Side-chain changes in a minibinder against bacterial isopentenyl-diphosphate Delta-isomerase

The starting design was a 66-residue helical minibinder modelled against bacterial isopentenyl-diphosphate Delta-isomerase.

Target: MEEWDIYDKYRIKKGKVVTRGDTLNADEFHLVIHVAIINSNNQLLIQQRQPFKKGWPNLWDITVGGTAQAGETSQQAAERELFEELGYAFDFTTIRPHFTINFQRGFDDYYILKAEVDLTKLTLQETEVQNVKWAYKDEIVTLIQSKQFIPYHFSVIDMIFDMKDQLGIFSS

Starting design: MIDMDPEELRWAMAKVYWQYYGAHDDDFDFDPNEEIPEELIELFIEFYENDDDEIKERFIEALKNN

The binder's first helix laid Trp11, Ala14, Lys15 and Trp18 against target Trp56, then met target Gln104 and Arg105 through backbone hydrogen bonds. The following loop placed His24 by target His34 and Asp61, and Asp26 among target Arg20, Arg49 and Lys53. The third helix added polar contacts. All structures and outcomes here were computed from models of the interface, not measured. Each mutant carried binder changes made on the current lead, initially the starting design, and was compared with it.

The mutant with p.Ala14Gln and p.Ala23Val outperformed the starting design in silico and became the current lead. Gln14 kept alanine's contact with target Trp56, while the larger Val23 rested on target Thr67. Binder Asp25 gained salt bridges to target Arg49 and Lys53, although binder His24 lost its hold on target His34. The added packing and charge pairing may both have helped.

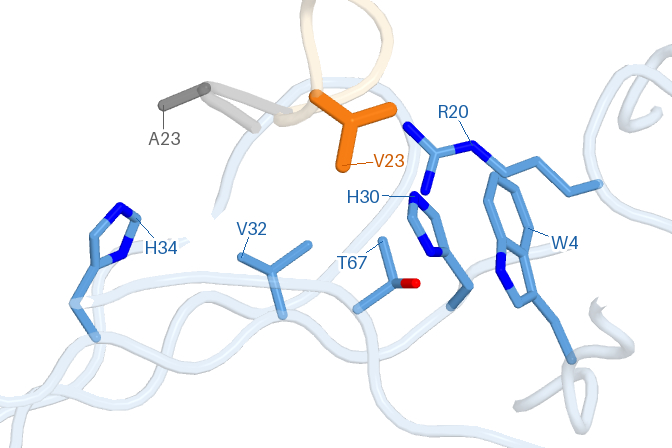
Binder p.Ala23Val near target Val32, His34 and Thr67, with the old side chain gray, the new one orange and target residues blue. In every panel, a dashed line is a polar contact in that particular model; a bond that most other predictions lack is treated as absent in the text.

Combining p.Gln14Lys with p.Asp29Gln was predicted to be neutral, and neither was kept. Lysine lay against target Trp56 as glutamine had. Gln29 still touched target Lys54 but could not form the aspartate's salt bridge, suggesting that this charge pair was dispensable.

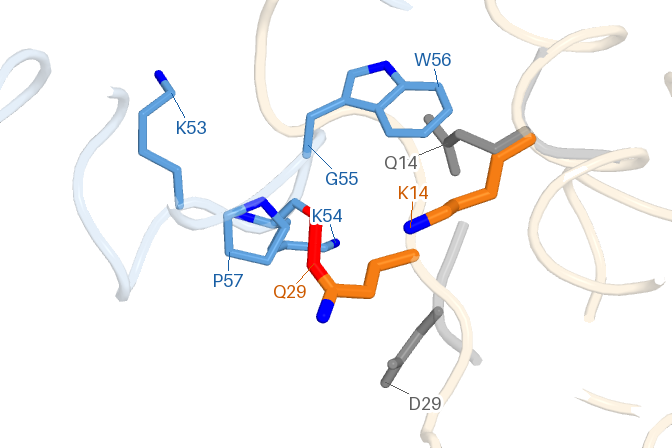
Binder p.Asp29Gln and p.Gln14Lys near target Lys54 and Trp56, with the old binder overlaid on the new pose.

The changes p.Gln14Pro and p.Asp27Leu gave a predicted loss and were dropped. No reliable pose emerged. Proline lacks a backbone amide hydrogen and may have distorted the helix facing target Trp56, while leucine removed a negative charge near target Arg20.

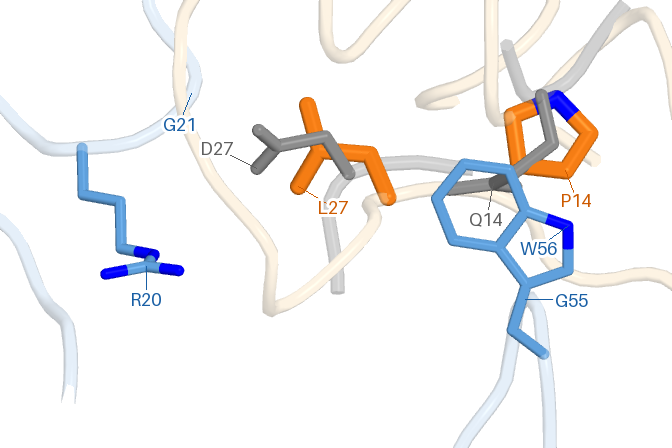
Binder p.Gln14Pro and p.Asp27Leu with target Arg20, Gly21 and Trp56.

Together, p.Asp25Trp and p.Lys64His were predicted to be tolerated, leaving the current lead in place. Trp25 found no stable partner and gave up salt bridges to target Arg20, Arg49 and Lys53, but binder Asp26 took over the latter two, which plausibly compensated. His64 preserved lysine's hydrogen bond to the backbone of target Gly21, though not the one to target Thr23.

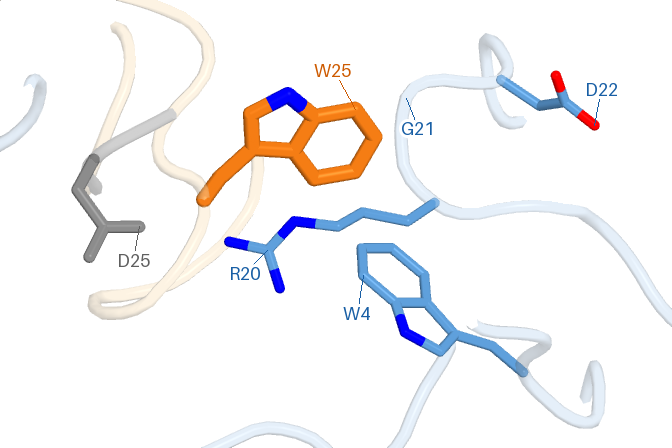
Binder p.Asp25Trp near target Trp4, Arg20 and Gly21, with the old binder overlaid on the new pose.

A mutant carrying p.Lys15Asp and p.Lys56Ile underperformed in silico and was set aside. Its placement on the target was uncertain. Binder Lys15 had lain against target Pro151, whereas binder Lys56 only grazed target Gln104. Aspartate, short and charged, probably could not replace lysine's aliphatic stem, although the changes were not separated.

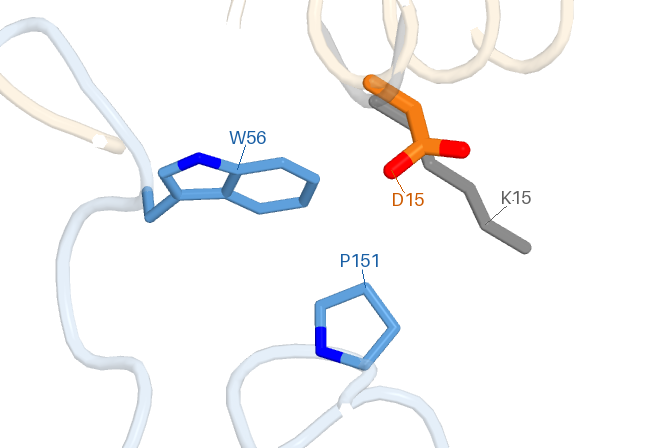
Binder p.Lys15Asp beside target Trp56 and Pro151.

The pair p.Gly22Ile and p.Glu61Tyr was predicted to be damaging and was not retained. Ile22 filled space by target Val32, Phe103 and Asp108 that glycine had scarcely reached, and Tyr61 lost glutamate's hydrogen bond to target Thr23. Placing a branched hydrophobic residue against a carboxylate, or restricting the start of the loop, may have outweighed the added packing.

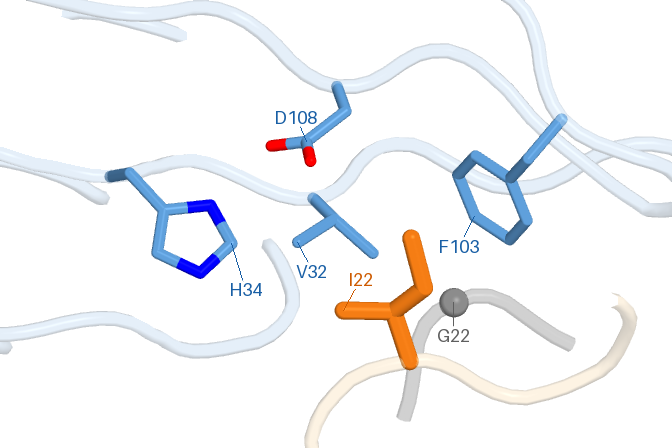
Binder p.Gly22Ile among target Val32, Phe103 and Asp108.

With p.Asp27Phe and p.Lys56Ser, the result was a predicted loss, and the current lead stood. The old side chains had only brushed target Arg20 and Gln104, respectively, and neither replacement made a lasting contact. The cost may have been indirect, since binder Lys64 lost its hydrogen bonds to target Gly21 and Thr23.

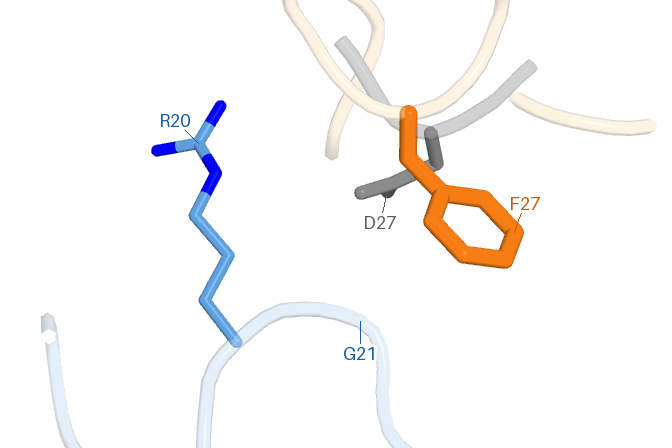
Binder p.Asp27Phe near target Arg20 and Gly21.

Introducing p.Trp11Asp and p.Tyr20Asn produced a large predicted loss, so both were discarded. The model gave no dependable pose. Binder Trp11 had covered target Trp56, Leu59, Lys147 and Pro151, and binder Tyr20 had lain along target Gln104 and Arg105. Small polar residues presumably could not replace this broad aromatic packing.

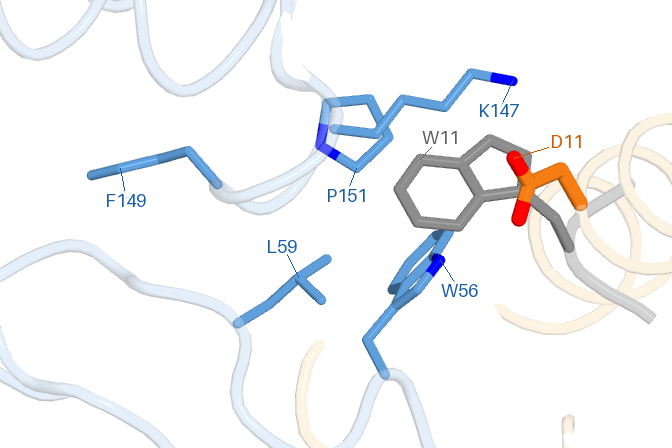
Binder p.Trp11Asp with target Trp56, Leu59, Lys147 and Pro151.

The p.Gln19His and p.Tyr21Phe mutant underperformed in silico and was not pursued. It could not be positioned with confidence. Gln19 had only lightly touched target Phe103 and Gln104, while Tyr21 had rested on target Leu24 and Arg105, with a backbone hydrogen bond to target His30. Phenylalanine keeps the ring, and these contacts did not explain the result.

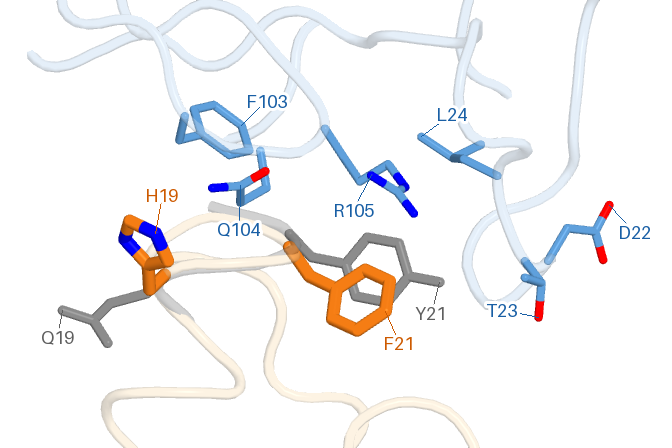
Binder p.Tyr21Phe and p.Gln19His near target Leu24, Phe103, Gln104 and Arg105.

The combination of p.Trp18Ala and p.His24Tyr was predicted to be advantageous and became the current lead. Ala18 surrendered most of tryptophan's packing on target Trp56 and Ile150. Whereas His24 had been resting on target Trp56, Tyr24 settled against target Val32, His34, Asp61, Gly65 and Gly66. It hydrogen-bonded to target His34, Asp61 and Tyr152 and, through the backbone, to Arg20. A longer ring with a polar tip seemed to suit this pocket, and the smaller residue 18 may have let the loop settle, although binder Asp25 lost its bridges to target Arg49 and Lys53.

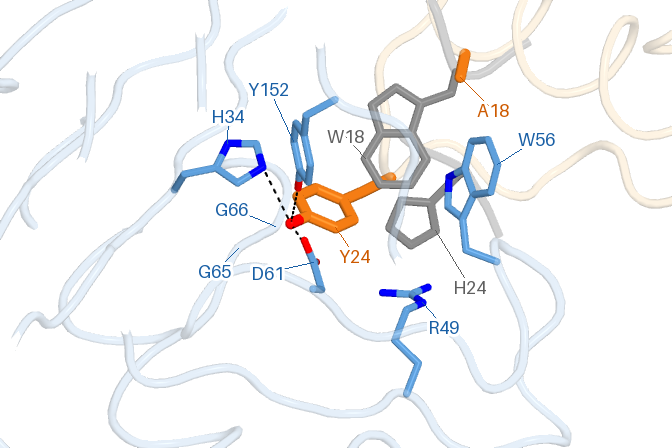
Binder p.His24Tyr and p.Trp18Ala with target His34, Trp56, Asp61 and Tyr152.

No clear predicted difference followed p.Asp27Asn and p.Asp29Glu, and neither was adopted. Asn27 kept aspartate's hydrogen bond to the backbone of target Gly21, which needs no charge, and Glu29 remained against target Lys54.

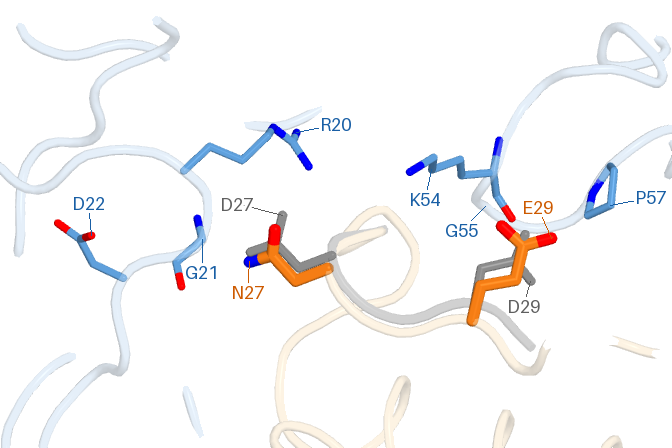
Binder p.Asp27Asn and p.Asp29Glu near target Arg20, Gly21 and Lys54.

The changes p.Tyr20Trp and p.Glu61Asp were predicted to be tolerated but did not displace the current lead. Trp20 reproduced tyrosine's packing on target Gln104 and Arg105 and its backbone hydrogen bond to the latter, so either ring appeared adequate. Shortening binder residue 61 removed only a marginal contact with target Thr23.

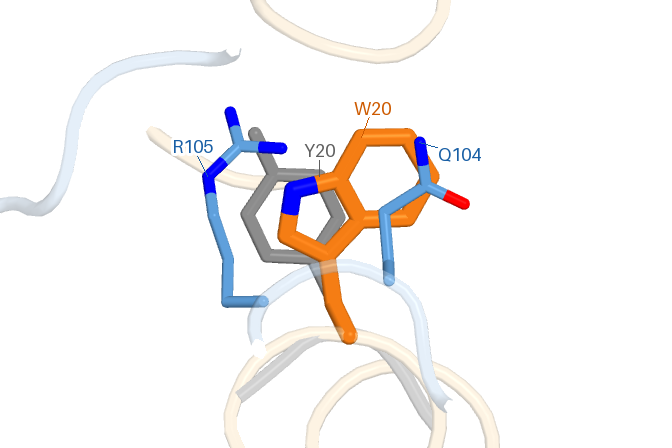
Binder p.Tyr20Trp against target Gln104 and Arg105.

A predicted gain came from p.Glu8Asp with p.Asp29Gly, and both were carried forward. The shorter Asp8 formed a salt bridge with target Lys147, which glutamate had merely approached. Gly29 largely released target Lys54, while binder Asp26 gained salt bridges to target Arg49 and Lys53. Glycine's flexibility may have allowed the loop to make that adjustment.

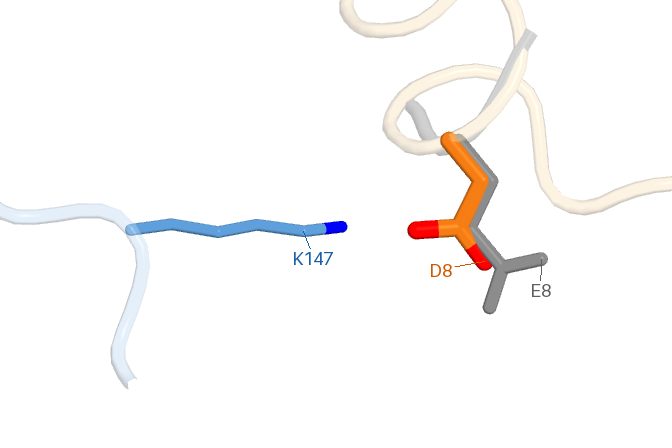
Binder p.Glu8Asp beside target Lys147.

Pairing p.Tyr24Phe with p.Asp26Asn was predicted to be damaging, and the current lead was retained. Phe24 occupied the same pocket but, lacking the hydroxyl, made no hydrogen bonds to target His34, Asp61 or Tyr152. Neutral Asn26 lost the salt bridges to target Arg49 and Lys53. Shape alone was apparently insufficient, though either change could have been responsible.

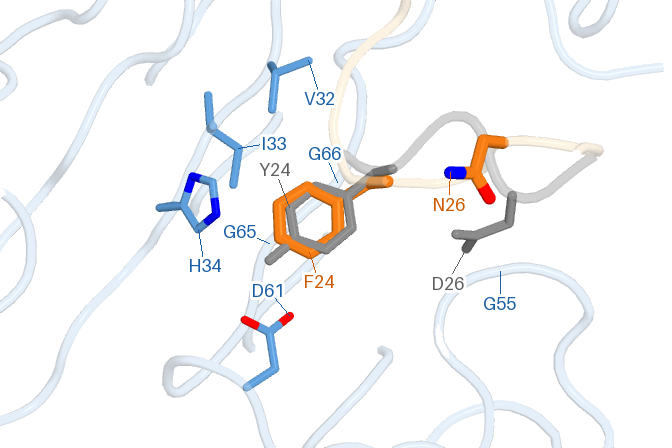
Binder p.Tyr24Phe and p.Asp26Asn with target Val32, His34, Gly55 and Asp61.

The mutant bearing p.Tyr21Trp and p.Lys64Leu underperformed by a wide margin in silico and was rejected. Trp21 left tyrosine's place on target Arg105 for target Trp4, Leu24 and His30, and binder Glu57 lost its salt bridge to that arginine. Leu64 could not donate lysine's hydrogen bond to target Gly21. The extra aromatic packing seemingly did not repay these losses.

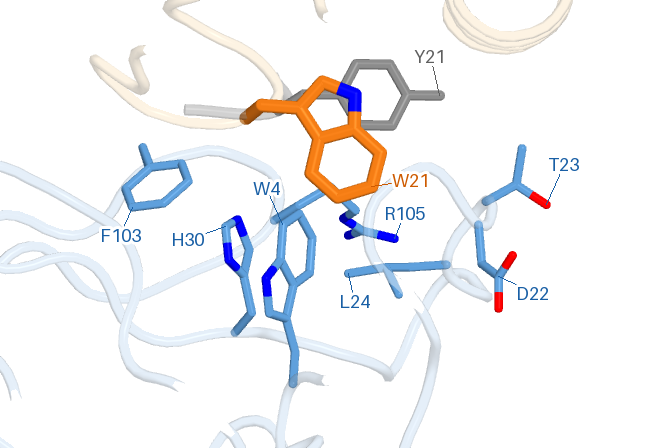
Binder p.Tyr21Trp among target Trp4, Leu24, His30 and Arg105.

For p.Asp8Glu with p.Asp26Arg, the outcome was a predicted loss, and neither was kept. Glu8 gave up the salt bridge to target Lys147. Arg26 paired with target Glu128, but forfeited the bridges to target Arg49 and Lys53 and brought a positive charge beside target Arg20. This mostly basic patch appeared to prefer an acid.

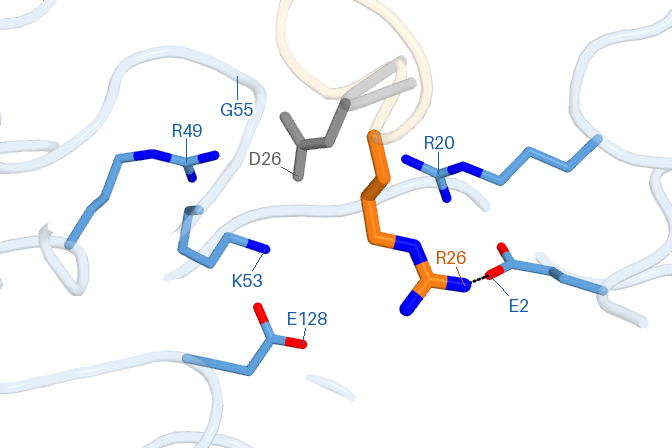
Binder p.Asp26Arg near target Arg20, Arg49, Lys53 and Glu128.

The mutant with p.Ala18Ser and p.Ile45Val outperformed the current lead in silico and replaced it. Ser18 sat against target Trp56 and hydrogen-bonded to it, where alanine had made only slight contact, and binder Lys15 regained its packing on the same residue. Binder position 45, in the second helix, had no steady target contact before or after. Serine was thus the likelier contributor, though it was not tested alone.

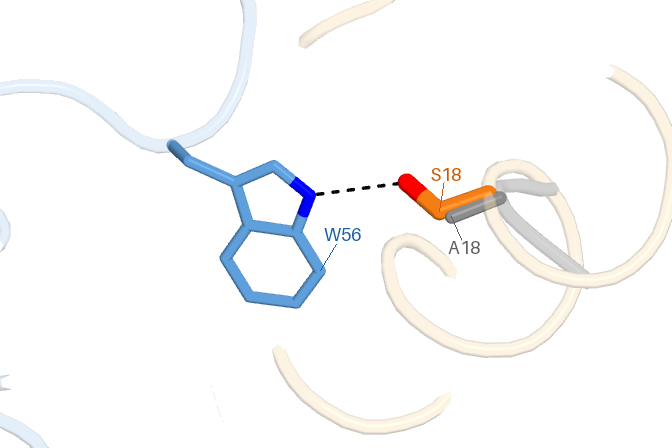
Binder p.Ala18Ser beside target Trp56.

This mutant was the best design overall, with a confidently modelled interface and a large predicted gain over the start. It carried p.Glu8Asp, p.Ala14Gln, p.Trp18Ser, p.Ala23Val, p.His24Tyr, p.Asp29Gly and p.Ile45Val.

Final design: MIDMDPEDLRWAMQKVYSQYYGVYDDDFGFDPNEEIPEELIELFVEFYENDDDEIKERFIEALKNN

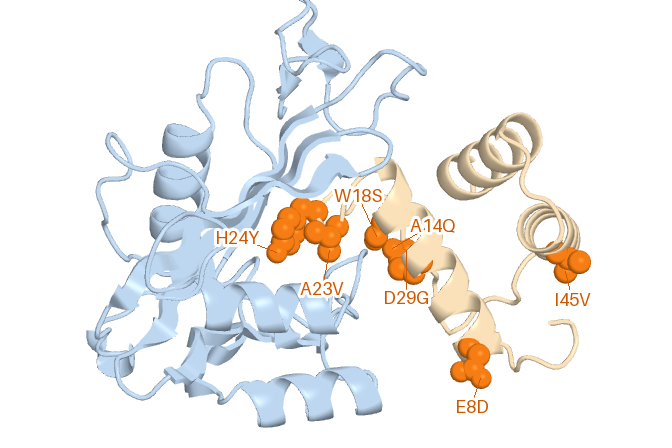
The final complex, with the target pale blue, the binder pale orange and side chains that differ from the start as orange spheres.

With the caveat that changes were always tested in pairs, the predictions favored a first helix wrapped around target Trp56 and its neighbors, using a large aromatic at binder position 11, long side chains at 14 and 15, and a small hydrogen-bonding residue at 18. Binder Asp8 suited target Lys147. Tyrosine or tryptophan at binder position 20 and tyrosine at 21 suited the region around target Arg105. In the binder loop, the models favored tyrosine at 24, bonded to target His34, Asp61 and Tyr152, and an aspartate, finally at 26, facing target Arg49 and Lys53. Small polar residues fitted binder position 27, as did a hydrogen-bond donor at 64, both addressing target Gly21, while binder position 29 was permissive.

The predictions argued against proline in the first helix, small polar replacements for the aromatics at binder positions 11 and 20, and removal of the hydroxyl at 24. They also disfavored aspartate at 15, a neutral or positive residue at 26 when it carried the salt bridges, and hydrophobic replacements at 22, 27 or 64.